Client: What is the target, and where does the binder sit?

Consultant: It is a DUF3575 domain-containing protein from Bacteroidota. The site combines a helix bearing acidic and hydrophobic side chains with neighboring strands and loops. All structures and binding effects here are computed predictions, and experiments could show something different.

Client: Here is the target sequence: MRHPLLTLLLACSLSGMVQAQGFTGNVSGTLGMLNPKLRFQYEAPLMERGSFGLSATYYTFGWEGPMVEPFLRLYNKSYGNEKGFFGQVKAIYGNLSVMDYEGEYLVEGPKRWSTYGFGLNIGYKFLVGQHFTIEPITGLRLLTPPYLNQEMDDEEGGIVALGETLLWYLSTGLPIDFQLKFGFQF

And here is the starting minibinder, 64 residues long: LRSSSSGGGLTFEEIVDFNRSYFSYAYRLLIRFLRSLADGDDDEELREEVISSLAFIFFMNLFF

Predicted complex (target, then binder):
């Protein structure tokens, strides 16, 4: 496939054409202020009470790089999938690196590593007017920690691995998953 | 006419650079503390600095 962007756009369009009514799609995002990151989400309807989609994030705090989160949602029956309470499950894959810092480095040179995991969320889709959405989302996500410095001696390697794991779970790998998304629903 | 960025606001790049520097600082403190523990030493001042820096990192990541 030579046109991955075209293929993605076509798949999204076809999914919207085949799936349930209520809305055709939703494009949303978040722009972090204190922990800057770029986050985009596309949601397509699935039957009357469900949806599926993809969230993509580019992280900049310590661990830098892209992460993708395909998801499935189930909405409360009150409004179908147009608005209201939903539960969400997601799979998570990221490919991250560490910035080169003066002094002690987390990694030698430019190394990338992959993380993967799961998320379980609840949220509420507020529909403002006919098109604008606000989505507070909260839950848990569990992601594999980094494994970057395995070549060090046993004692020093153990200390470094522990440090990387602790920093991971207190930063990008934080199991508390709170998001606030703003979107356009058509 | 001066072409400086505004003196009253932080740019995206400035915020990212600060966060990188603080992350590196917290990493260095944490490794020093863990090495101290492995040597059987318990430096209370270092422990408190590590806890404070990790709490800040946690706070920065809790809200977005």
């Amino acid at each position: 496939m030579r046109h991955p962007l075209l293929t993605l756009l076509l798949a999204c369009s076809l999914s919207g054409m085949v799936q349930a009514q209520g809305f055709t799609g939703n494009v949303s995002g978040t722009l972090g202020m204190l922990n800057p990151k770029l986050r985009f989400q596309y949601e397509a309807p699935l039957m009357e009470r469900g949806s599926f989609g993809l969230s993509a994030t580019y992280y900049t705090f310590g661990w830098e790089g892209p992460m993708v989160e395909p998801f499935l949602r189930l909405y409360n029956k009150s409004y179908g999938n147009e608005k209201g309470f939903f539960g969400q499950v997601k799979a998570i894959y990221g490919n991250l690196s560490v910035m080169d810092y003066e002094g002690e480095y987390l990694v030698e040179g430019p190394k990338r590593w992959s993380t993967y995991g799961f998320g379980l969320n609840i949220g509420y889709k507020f529909l403002v007017g006919q098109h604008f959405t606000i989505e507070p989302i909260t839950g848990l996500r569990l992601l594999t920690p980094p494994y970057l410095n395995q070549e060090m001696d046993d004692e020093e390697g153990g200390i470094v691995a522990l440090g990387e794991t602790l920093l991971w779970y207190l930063s990008t790998g934080l199991p508390i998953d709170f998001q606030l998304k703003f979107g356009f629903q058509f | 006419l001066r072409s400086s960025s505004s003196g009253g606001g932080l740019t995206f790049e400035e915020i990212v650079d600060f966060n990188r520097s603080y992350f590196s600082y917290a990493y260095r403190l944490l490794i020093r503390f863990l090495r101290s523990l492995a040597d059987g030493d318990d430096d209370e001042e270092l422990r408190e600095e590590v806890i404070s820096s990790l709490a800040f990192i946690f706070f920065m990541n809790l809200f977005f």

How do they meet?

Consultant: The binder's first helix runs from target P36, past F61, to I159 and L162, with binder R20 and R35 forming salt bridges to target E64 and E156. Its second helix and tail lie against target L170, S171 and L174.

Client: What does F58T do in the second helix?

Consultant: The modelled interface holds about level. The phenylalanine rests against target L170 and L174; threonine keeps L174 and hydrogen-bonds to the L170 backbone. Polar bonding may offset the lost ring. The starting design remains the incumbent, meaning the best so far, on which each new design is built.

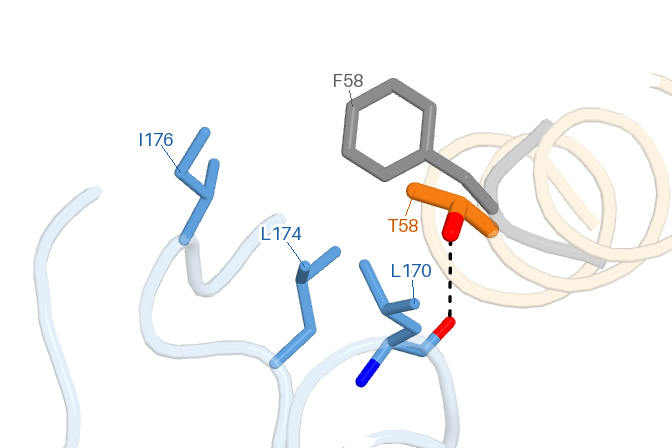
F58T is shown with the old side chain in gray, the new one in orange, and target L170, L174 and I176 in blue. Throughout, dashed lines are the polar contacts of just the one model drawn; a bond that most other predictions lack is treated as absent in the text.

Client: And R20I+D39Q, in the first helix?

Consultant: The modelled interface deteriorates, so neither mutation is kept. Isoleucine touches target M99 and Y101 but gives up arginine's salt bridge to target E64. Glutamine removes a negative charge near target E155 and finds no lasting partner. The lost bridge is a plausible cause, though the two effects are not separated.

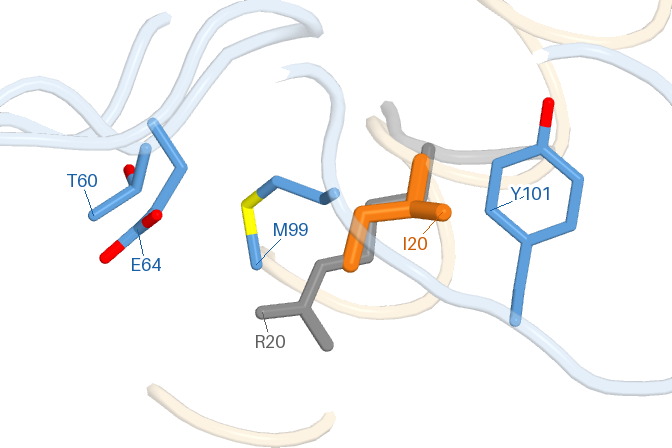
R20I is shown with target T60, E64, M99 and Y101.

Client: What about L34N, in the same helix?

Consultant: It makes the modelled interface deteriorate sharply and is dropped. Binder L34 lies against target I159 and L162, while asparagine retains only L162. A polar amide probably suits this greasy face of the target helix poorly.

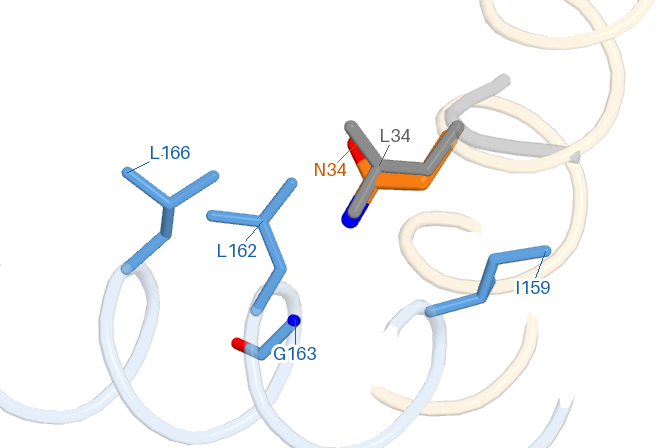
L34N appears beside target I159, L162, G163 and L166.

Client: How does D39E fare?

Consultant: The modelled interface is essentially unchanged, and the incumbent stays. Binder D39 sits near the like charge of target E155; the longer glutamate has no stable contact. That repulsion seems to cost little.

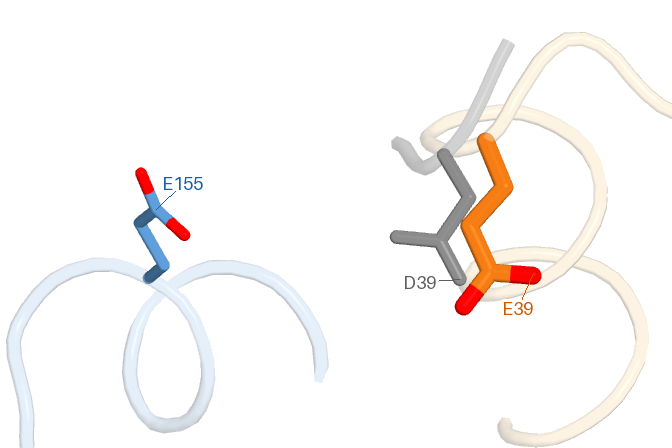
D39E is drawn with target E155.

Client: What comes of N19Y+L34V?

Consultant: The modelled interface deteriorates greatly, and the pair is set aside. In the first helix, tyrosine keeps target F61 and adds P36, but loses asparagine's hydrogen bond to the backbone of target L34. Valine still reaches target I159 and L162, with less bulk. Either the missing bond or the smaller side chain could be responsible.

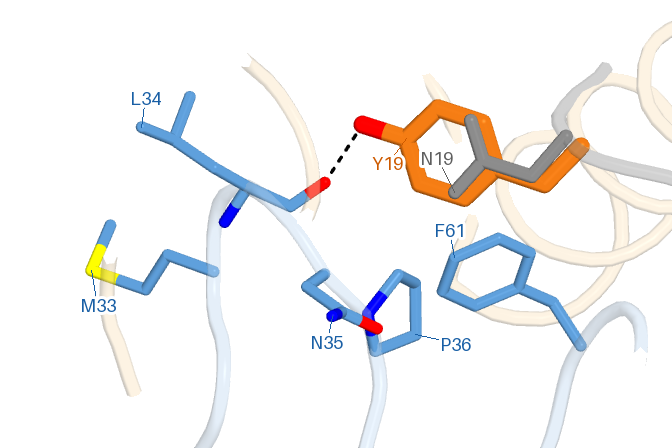
N19Y is shown among target L34, N35, P36 and F61.

Client: And F12A+L62E?

Consultant: This design's modelled interface deteriorates severely, so the incumbent stands. Binder F12 in the first helix covers target P36, and binder L62 in the tail meets target L174 and I176. The mutant cannot be placed reliably, leaving its contacts unknown. Removing hydrophobic anchors at both ends may be too much.

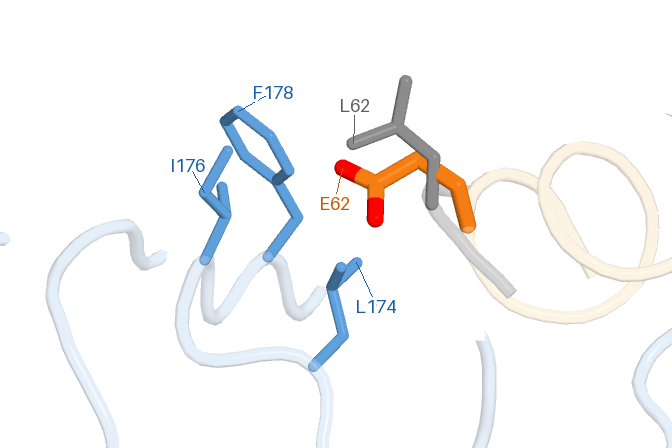
L62E appears with target L174, I176 and F178.

Client: What about N61D+F64K, at the end of the second helix and the tail?

Consultant: The modelled interface improves, and this design becomes the incumbent. Aspartate preserves the hydrogen bond to target N35 and the packing against F61 and S171, adding a bond to the T172 backbone. Binder F64 offers only a backbone bond to target K37. Lysine instead lies along target R141 and L174, bonds to the S171 backbone, and uses its own backbone to bond with target R39 and F178. Binder F63 takes over the K37 bond. The tail appears better seated, though this design alone cannot divide the credit.

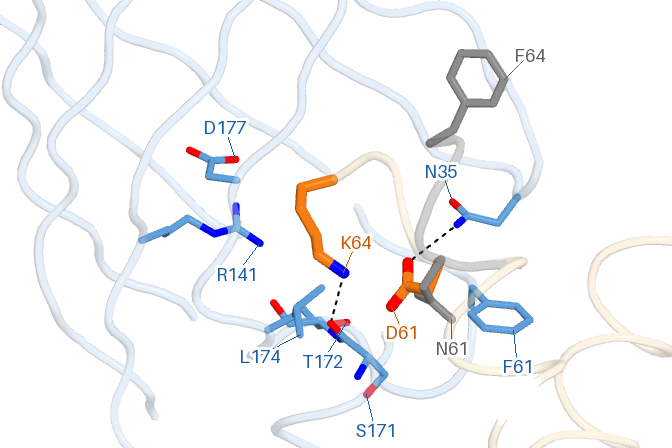
N61D+F64K is shown with the old binder laid onto the new pose, near target N35, R141, S171, T172 and L174.

Client: What if K64F restores the phenylalanine?

Consultant: The modelled interface deteriorates steeply, so lysine stays. The ring merely grazes target T30 and K37, the lysine's network disappears, and binder D61 loses its bond to target N35. This isolates binder K64 as important, at least alongside D61.

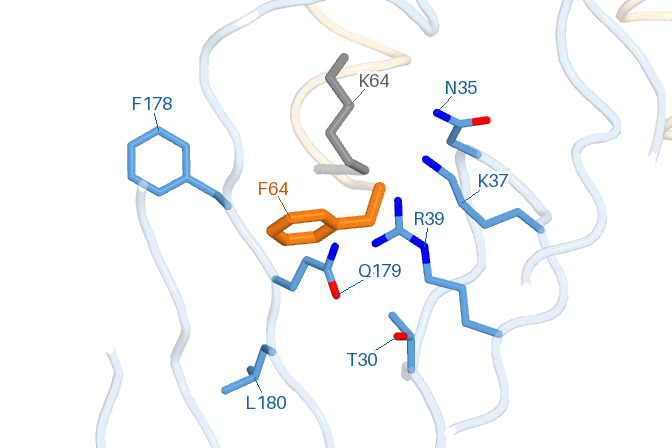
K64F is drawn with target T30, K37, R39 and F178.

Client: And R35Y+K64S?

Consultant: There is a large deterioration in the modelled interface, and neither is retained. Tyrosine in the first helix rests on target E156 and I159 but cannot replace arginine's salt bridge to E156. Serine bonds to target N35 and K37 in place of lysine's partners. It may be too short to hold the tail as lysine does, although the lost bridge could also matter.

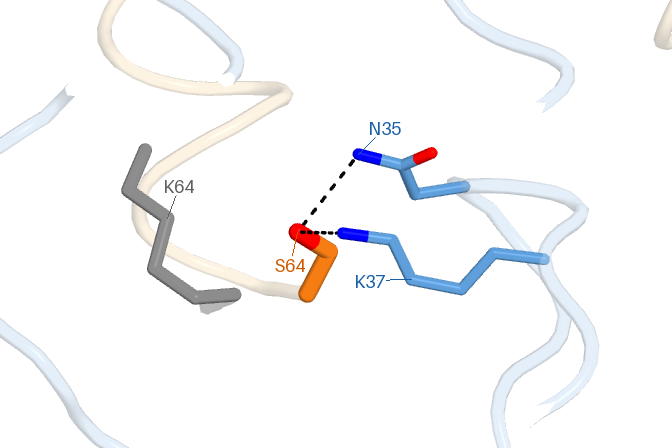
K64S is shown with the old binder laid onto the new pose, beside target N35 and K37.

Client: How about I31T+F58N, one in each helix?

Consultant: The modelled interface deteriorates, leaving the incumbent in place. Binder I31 contacts target V160, whereas threonine only brushes I159. Asparagine trades packing against target L174 for a bond to the L170 backbone. Threonine is tolerated at binder position 58 but keeps L174, so lost packing at either position could explain this.

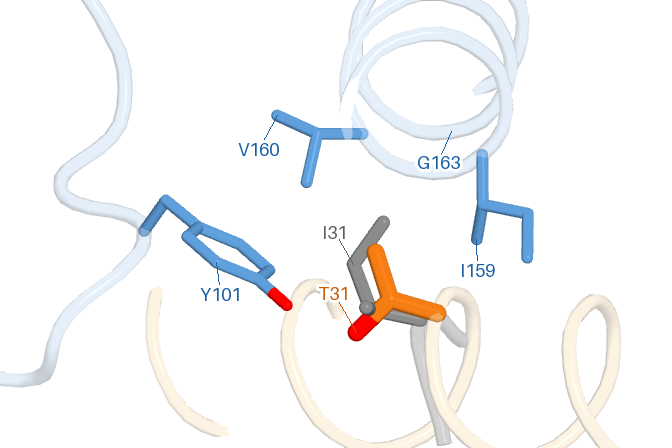
I31T appears among target Y101, I159, V160 and G163.

Client: What does A38N+D61L give?

Consultant: A modelled interface that deteriorates badly, so both are discarded. In the incumbent, first-helix A38 touches target I159, and binder D61 bonds to target N35 and T172. No dependable arrangement emerges for the mutant. Leucine's side chain cannot hydrogen-bond and asparagine might crowd I159, but both explanations are conjecture.

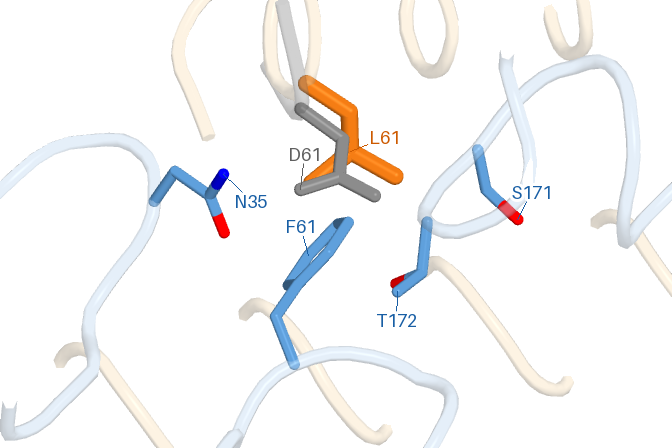
D61L is shown with target N35, F61, S171 and T172.

Client: And L30R+F63Y?

Consultant: The modelled interface deteriorates markedly, and the incumbent holds. First-helix L30 sits over target G163; arginine adds a bond to that backbone and reaches E164 and L167. In the tail, tyrosine keeps target F178 and K37, trades M33 for L180, and bonds to T30 and the L31 and L180 backbones. These gains do not explain the result. Binder F12 and V16 both leave target P36, which suggests a costly shift elsewhere.

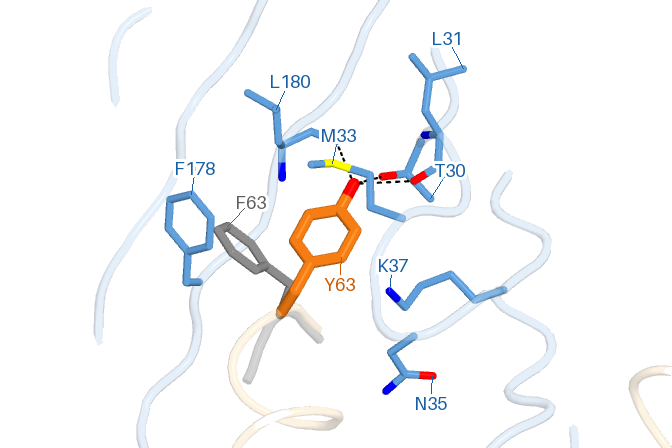
F63Y is drawn with target T30, L31, M33, F178 and L180.

Client: What happens with R20N+F59Q?

Consultant: The pair makes the modelled interface deteriorate heavily and is not kept. Asparagine exchanges the salt bridge to target E64 for a bond to the G62 backbone. In the second helix, glutamine loses phenylalanine's contact with target L34. Both replacements of binder R20 point toward a useful bridge, but each comes with another mutation.

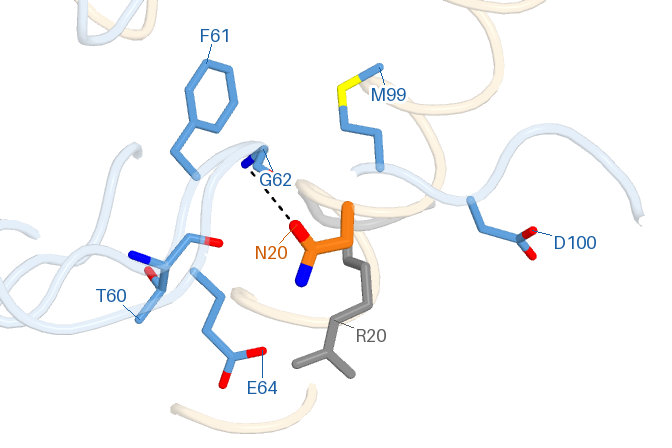
R20N appears near target G62, E64, M99 and D100.

Client: What about I57L, in the second helix?

Consultant: The modelled interface deteriorates, so isoleucine remains. Leucine keeps target F61 and adds L167, but binder M60 loses its backbone bond to target N35. The different branching may nudge the helix end out of position.

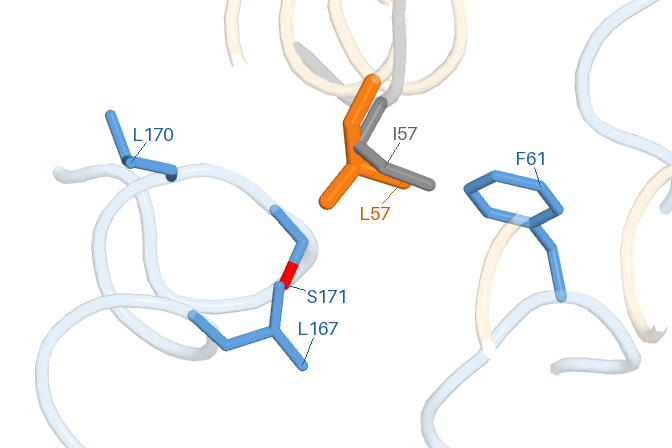
I57L is shown with target F61, L167, L170 and S171.

Client: And L34E?

Consultant: Here the modelled interface deteriorates, and leucine is retained. Glutamate keeps target L162, adds I159 and bonds to the G163 backbone, so the contacts alone do not account for it. As with asparagine, placing a polar group against hydrophobic neighbors probably carries a cost.

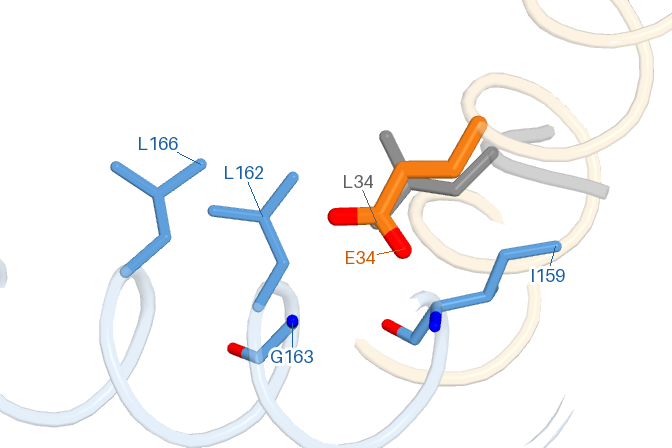
L34E is drawn beside target I159, L162, G163 and L166.

Client: How does Y27R fare, midway along the first helix?

Consultant: With this mutation the modelled interface improves, giving a new incumbent. Tyrosine lies against target L106, E164 and L167. Arginine keeps the latter two and forms salt bridges with target D100 and E164, while binder R28 gains a bond to the target Y101 backbone. Its long stem seems to preserve packing while its positive tip complements the acidic patch.

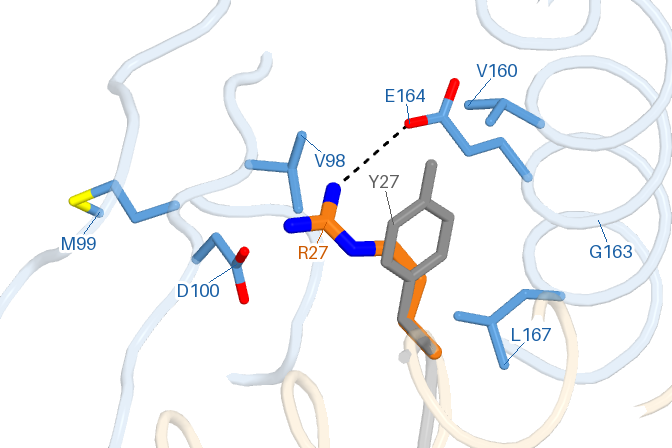
Y27R is shown among target M99, D100, E164 and L167.

Client: What about L30P+L62Y?

Consultant: The modelled interface deteriorates strongly, and neither is adopted. Proline still meets target G163, and tyrosine, like leucine, meets target F178. However, binder R28 loses a salt bridge to target D100, binder I57 leaves target F61, and binder D61 loses its bond to target T172. Proline may distort the first helix, though the bulkier tail residue could contribute.

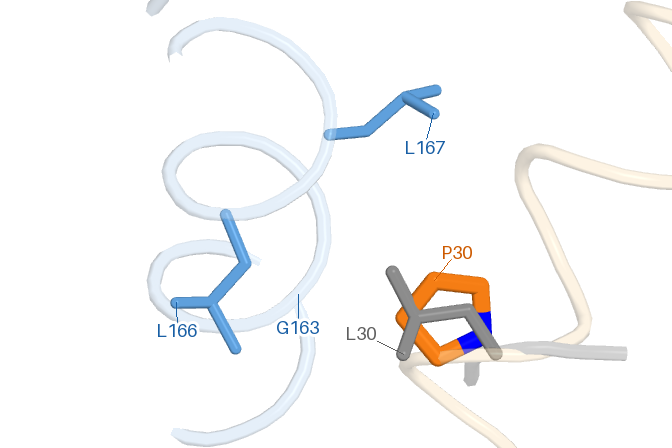
L30P appears with target G163, L166 and L167.

Client: Which design is best overall?

Consultant: The one carrying Y27R+N61D+F64K. Its modelled interface improves greatly over the start and is predicted with confidence. Its sequence is: LRSSSSGGGLTFEEIVDFNRSYFSYARRLLIRFLRSLADGDDDEELREEVISSLAFIFFMDLFK

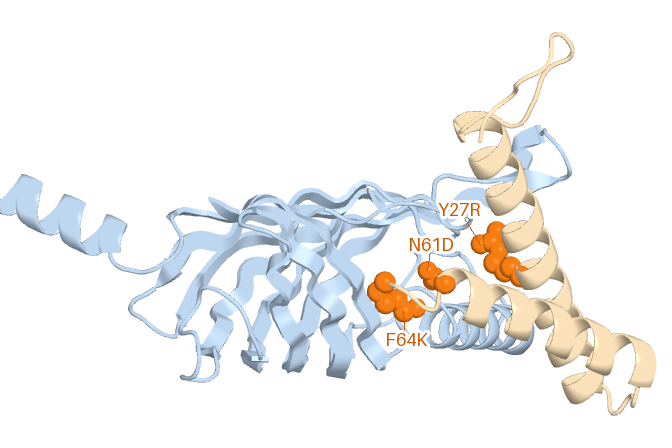
The whole final complex shows the target in pale blue and the binder in pale orange, with the side chains of Y27R+N61D+F64K as orange spheres.

Client: So what does this target want from a binder?

Consultant: The predictions most clearly favor arginine at binder position 27, between target D100 and E164, and lysine at 64, seating the tail against the target strands, accompanied by a hydrogen-bonding aspartate at 61. They also favor leucine at binder 34 against target L162 and isoleucine at 57 against target F61.

Evidence from paired mutations is less direct, but supports keeping binder R20 and R35 for their salt bridges, N19 for its bond to the target backbone, and hydrophobic F12, L30, I31, L62 and F63. Binder positions 39 and 58 show some latitude, accepting glutamate and threonine respectively.

The predictions argue against polar residues at binder 34, phenylalanine at 64 alongside D61, and probably proline within the first helix. Extra hydrogen bonds alone do not ensure better predicted binding, especially where they displace hydrophobic packing or a salt bridge.